Interviewer: The target is a bacterial dehydrogenase: MAEGRLEGKVVLLTGIGGGMGRVTARLFAAEGAVVVGCDLDAASAAETARMVEAEGNAIDWTAPVDLGSRPAIEHWIGDAVQRHGRIDVLYNNASLPRFAPFGQMSDEDYRFTLRNELDLVWLASQVAWAHLAATGGAIVNIGSGAGIQGVRSLPQAAHAAAKGAVIALTRQLAAEGVAVGVRINCVSPGVMATPPVLAMLEELGDRAPVTPVIERTIDGRPGDPLAVAYAGLYLASDEAKWVTGVNLNVDGGASSMM

The starting nanobody, numbered sequentially along its chain, is: EVQLVESGGGLVQPGGSLRLSCAASGFPIGSLAVIGWVRRAPGKGEELVAYILPESGKTWYADSVKGRFTISADISKNTAYLQMNSLRVEDTAVYYCARLWLHKGKVKILGYWGQGTLVTVSS

A model of the two together, with the target as the first chain:
């Protein structure tokens, strides 16, 4: 076990600045990946890089990168290819939604959510496609329980639509990936113990809109982001060479049981 | 376009000094996780000479050059330097600005950025 599960793989990882992206960047670097990260927030990305270095590993990263901009994605991915010669995995983790009750959601906030939860997945996947085909690589998309099941306490229609589209896109790209040797899969997290979620629970307690979802999990708690990172690790690795087109729920059973 | 170009090689007498440069264009050199130099002497394999971790400023030197060579990076000039003092005949090699990576506390050589710069130490 001297080599990691991603040893020698060049992994493009979006949204490294916090939450699940930070945990994933640290895990993947420890598993031997050449991680090429990006984020919109430079300070948060730099903090992730310091954590990776403190653990004896390395990460390449760029911030700010607006993943809703095709020229920005082309520059970021092009730079990664220039520096590393290959792309083996695209990990579409970055996500930035806006929320409002459906009847009150502005077109601007709807479009913002699609741009920052769906369009970026499309754009990054399309720009990386030929590079992934050249290596027989993989895409891992981060979906959501919101893309699978409606939640009465959460006015999240645009988020749900975007994440549902990511899950559907995963299946279609997997079908098209067969001809070029690329696997495409999705991990759909439940409510995770990220800083924004923990802050919400601290402030609102039992009144938090996420609490009914959390109560339906195995242990009644928000999930550890590391659980999502391990699911992503498996799907990115050669261990999953016969796995494509799936949506893997990592939600403590919230979407599957009462 | 991303490039790192080596320069500063040449002919020098034993005991002399040279300063090698690795100039980056197309990206900030400080964004590299590890910056460093590898050399290849005629008929010999690769030798990792020195590296610096830009985030922490930590440096490392091969025993063969320790006390004689100094690595540095000047972020404002987008250039890394290898100052080579008290040169010996056995320092004769092509010096490369190497593509380096850090994993589990060890530096790996992933390849080279450029074509290298020749250092010849002879009387």

Designer: All structures and binding changes here are computed predictions, not experimental observations.

Interviewer: The first candidate changes the binder's Leu32 to Phe in CDR1, with Trp101 to Tyr and Lys108 to Glu in CDR3. What happens?

Designer: The combination is predicted to be tolerated, with no gain, so the start remains the incumbent. The binder sits differently, though. Position 101 leaves the target's Val34, Ala58, Ile59 and Asp60 for Thr62 and His75. Position 32, which only grazed target Asp60 and Arg83, now rests on Leu40 and Asp41, and position 108 loses its salt bridge to target Glu7.

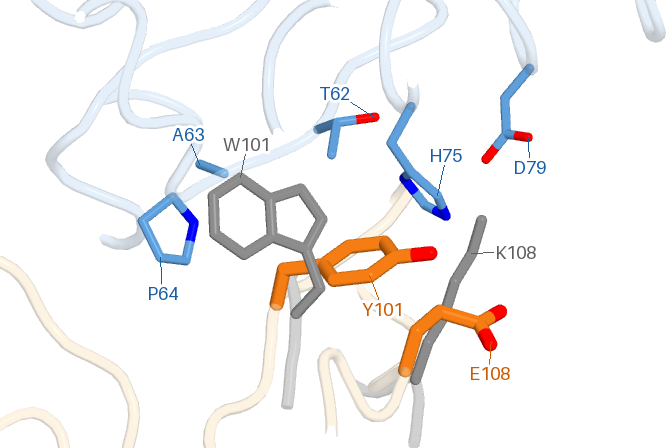
Trp101 to Tyr and Lys108 to Glu near target Thr62 and His75, with the old binder laid onto the new pose, old side chains gray, new ones orange and target residues blue. Here and below, any dashes link polar atoms that lie close in one sampled model; some don't hold up in repeat predictions, and the text doesn't count them.

Interviewer: What about Glu55 to Tyr in CDR2, with Leu100 to Gly and Leu102 to Met in CDR3?

Designer: That is a poorer predicted binder. In the incumbent, Glu55 lies against target Glu53, Leu100 has no lasting target contact, and Leu102 covers target Gly56 and Asn57 while pairing backbones with Ala58. The candidate cannot be placed reliably, and no single mutation can be blamed.

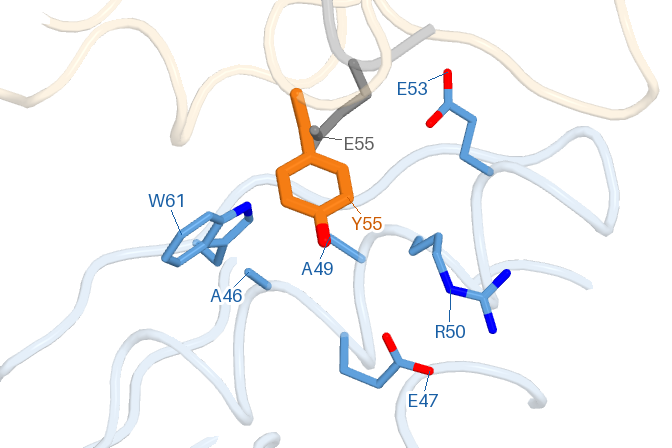
Glu55 to Tyr, with target Arg50, Glu53 and Trp61.

Interviewer: And Glu55 to Gln alone?

Designer: This mutation is predicted to be advantageous and carries forward. Gln55 stays against target Glu53 and also reaches Trp61. A neutral amide probably relieves repulsion between the glutamates while keeping the side chain's length.

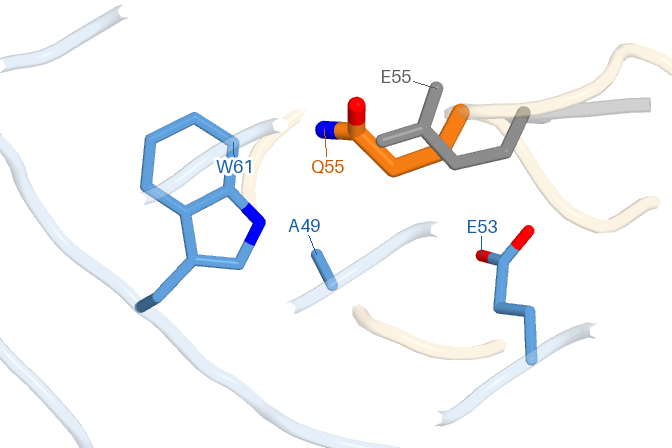
Glu55 to Gln, with target Ala49, Glu53 and Trp61.

Interviewer: At the same position, how does Gln55 to Ser fare?

Designer: It gives a poorer predicted binder, so glutamine stays. Serine hydrogen-bonds to target Glu53 but gives up the packing against that residue and Trp61. Reach seems to matter here as well as neutrality.

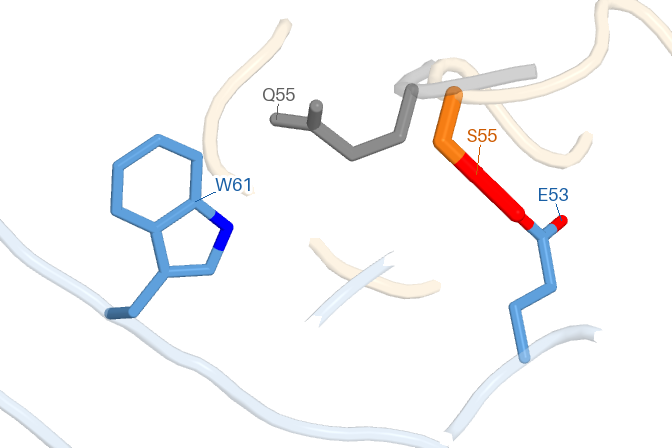
Gln55 to Ser, beside target Glu53 and Trp61.

Interviewer: What does Leu102 to Arg do in CDR3?

Designer: It makes a far better predicted binder, which becomes the incumbent. Arg102 keeps the backbone pairing with target Ala58 and the contact with Gly56. It no longer leans on Asn57, but hydrogen-bonds to the backbone of target Glu53, while the binder's Gln55 gains contact with target Arg50. Arginine's long, positive side chain plausibly suits a backbone carbonyl on this acidic helix residue.

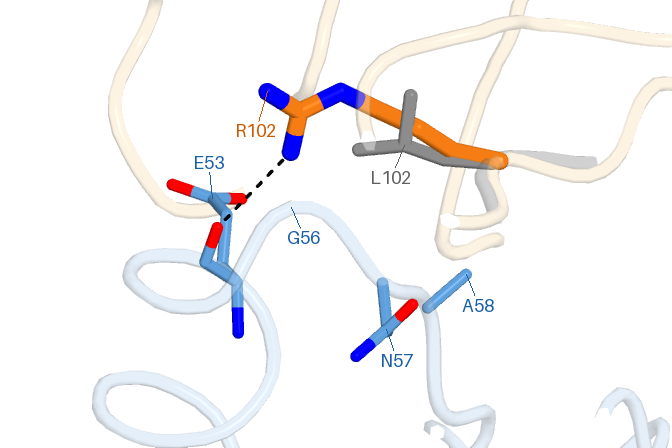
Leu102 to Arg, with target Glu53, Gly56, Asn57 and Ala58.

Interviewer: Still in CDR3, what about Arg99 to Asn?

Designer: That is predicted to be severely damaging. Arg99 hydrogen-bonds to the backbone of target Arg83, whereas asparagine hardly reaches that residue, presumably being too short. A new backbone hydrogen bond from the binder's Ser56 to target Glu53 does not compensate.

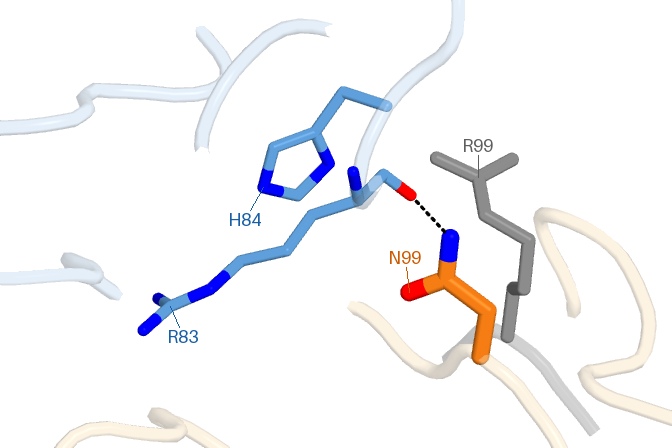
Arg99 to Asn, near target Arg83 and His84.

Interviewer: And Ser56 to Ile, in CDR2?

Designer: The candidate is a much poorer predicted binder. Serine's hydrogen bond to target Glu53 gives way to a glancing contact. The binder's Leu53 and Gln55 also lose their packing against target Glu53 and Arg50 respectively, although its Val2 gains contact with target Arg83. A branched hydrocarbon cannot replace the hydroxyl's bond and may push the loop away.

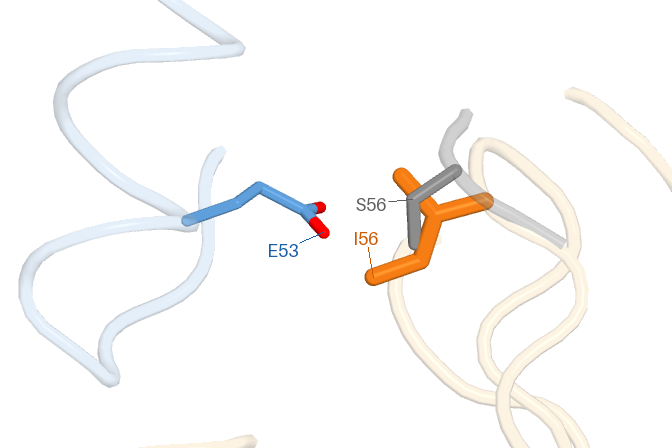
Ser56 to Ile, beside target Glu53.

Interviewer: Suppose each CDR changes, with Ser31 to Tyr, Leu53 to Asn and Arg102 to Asn?

Designer: Together they are predicted to be very damaging, and no dependable pose emerges. All replace interface residues: Ser31 hydrogen-bonds to target Arg83, while Leu53 and Arg102 both engage target Glu53. Their effects cannot be separated.

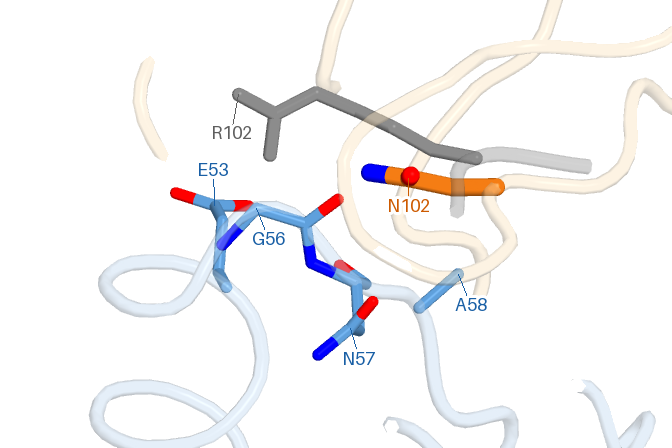
Arg102 to Asn near target Glu53, Gly56 and Ala58, with the candidate laid onto the incumbent's pose.

Interviewer: What about Arg102 to Tyr by itself?

Designer: A far poorer predicted binder results, so arginine stays. With the placement uncertain, there are no new contacts to read. My inference is that a rigid ring fits badly beside target Gly56, where leucine and arginine both fit, and cannot copy arginine's bond to the Glu53 backbone.

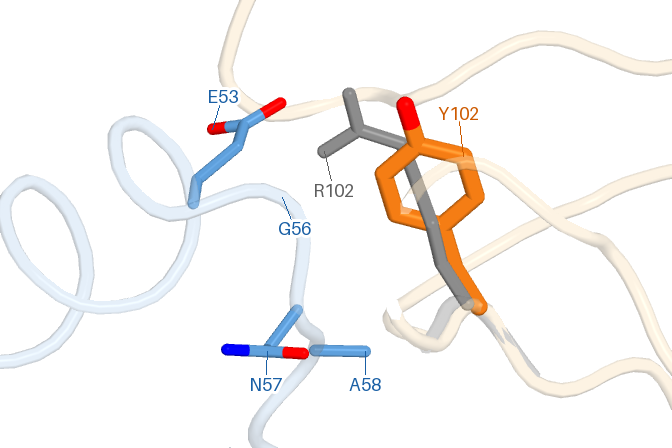
Arg102 to Tyr, with target Glu53, Gly56, Asn57 and Ala58.

Interviewer: How do Gln55 to Asp, Arg99 to His and, also in CDR3, Gly105 to Gln do together?

Designer: They are predicted to be strongly damaging, leaving no trustworthy bound arrangement. In the incumbent, Gln55 meets target Arg50, Arg99 bonds to the backbone of target Arg83, and Gly105 pairs backbones with target Gly56. Restoring an acid at 55 and shortening 99 are both plausible causes, but this candidate isolates neither.

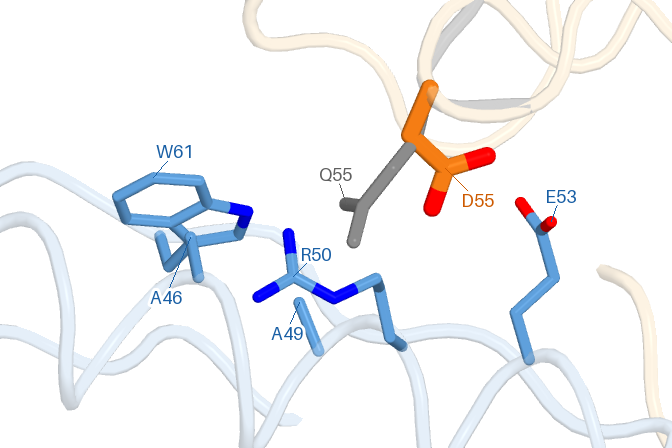
Gln55 to Asp near target Arg50, Glu53 and Trp61, with the candidate overlaid on the incumbent's pose.

Interviewer: And Lys104 to Phe, in CDR3?

Designer: It is a much poorer predicted binder, with no settled position on the target. Lys104 hydrogen-bonds to target Gly56 and Asn57 through its backbone, which phenylalanine could in principle do too, so the contacts don't explain the loss. The ring may disturb the loop's shape, or the charge may matter.

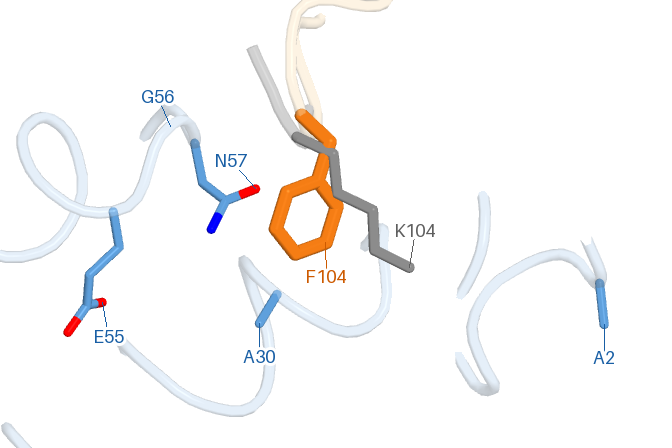
Lys104 to Phe, with target Ala30, Gly56 and Asn57.

Interviewer: What comes of Ser31 to Asn in CDR1, Pro54 to Leu in CDR2 and Gly105 to Asn in CDR3?

Designer: This candidate is a better predicted binder and takes over as the incumbent. Position 31 trades hydrogen bonds with target Arg83 for packing against Trp61 and bonds to that strand residue's backbone. Leu54 just brushes target Glu53, where proline had no steady contact, and Asn105 preserves the backbone pairing with target Gly56. The binder's Val2, Ala33 and Gln55 also gain contacts with target Asp79, Ile59 and Glu53 respectively. An amide at 31 may suit the exposed strand, but the credit belongs to the set.

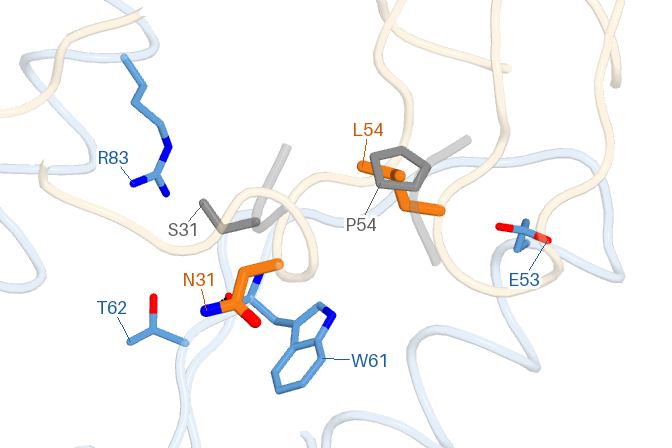
Ser31 to Asn and Pro54 to Leu, with target Glu53, Trp61 and Arg83.

Interviewer: What about Asn31 to Asp, Leu53 to Val and Leu54 to Val?

Designer: That set is predicted to be highly damaging, and its pose is unresolved. Aspartate lacks the amide donor that Asn31 can offer the backbone of target Trp61, and the valines shorten side chains lying on or near target Glu53. Either could contribute.

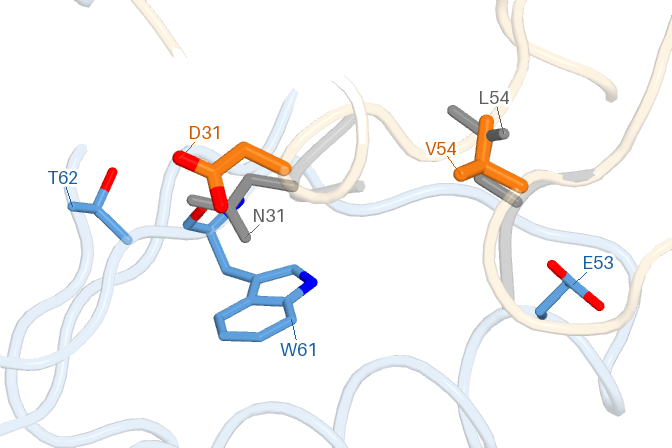
Asn31 to Asp and Leu54 to Val near target Glu53 and Trp61, with the candidate laid onto the incumbent's pose.

Interviewer: How does Trp101 to Phe fare in CDR3?

Designer: It is predicted to be tolerated, about level with the incumbent, which stays. The smaller ring keeps target Val34 and Ala58 and exchanges Ile59 and Asp60 for Gly32 and Ala33. The binder's Lys108 loses its salt bridge to target Glu7. This patch apparently accepts either aromatic ring.

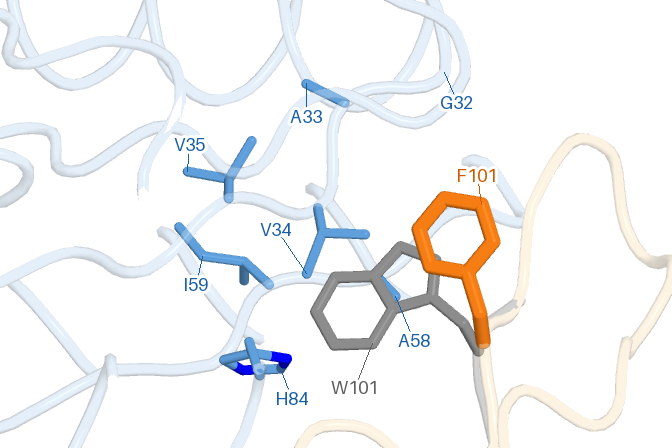
Trp101 to Phe, with target Gly32, Ala33, Val34 and Ala58.

Interviewer: And His103 to Pro, in the same loop?

Designer: Proline gives a far poorer predicted binder that cannot be positioned with confidence. His103 nestles against target Ala30 and Gly32 and hydrogen-bonds to their backbones. Proline cannot donate those bonds, and it may also bend the loop.

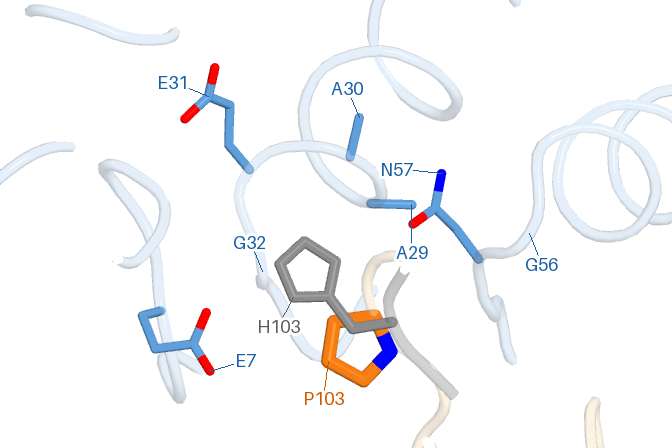
His103 to Pro, with target Ala30, Glu31 and Gly32.

Interviewer: Which design comes out best overall?

Designer: The one carrying Ser31 to Asn, Pro54 to Leu, Glu55 to Gln, Leu102 to Arg and Gly105 to Asn. It is a far better predicted binder than the start, with a confidently modelled interface: EVQLVESGGGLVQPGGSLRLSCAASGFPIGNLAVIGWVRRAPGKGEELVAYILLQSGKTWYADSVKGRFTISADISKNTAYLQMNSLRVEDTAVYYCARLWRHKNKVKILGYWGQGTLVTVSS

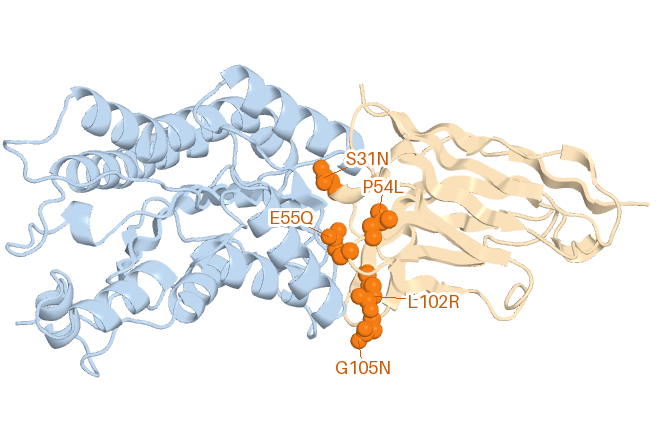
The final complex, with the target pale blue, the binder pale orange and side chains that differ from the start as orange spheres.

Interviewer: So what does this target want from a binder?

Designer: The predictions favor a CDR3 whose backbone bonds to the target loop from Gly56 to Ala58. Around it, they favor arginines at binder positions 99 and 102, reaching the backbones of target Arg83 and Glu53, an aromatic ring at 101 over target Val34, and histidine at 103 beside target Ala30 and Gly32.

In CDR2, they favor a long, neutral glutamine at 55 and a small hydroxyl at 56, both meeting target Glu53. Asparagine at 31 against target Trp61 looks useful too, though its support comes only from a combined change.

They argue against an acid or a short side chain at 55, a bulky hydrophobe at 56, shortening 99, aromatic rings at 102 or 104, and proline at 103.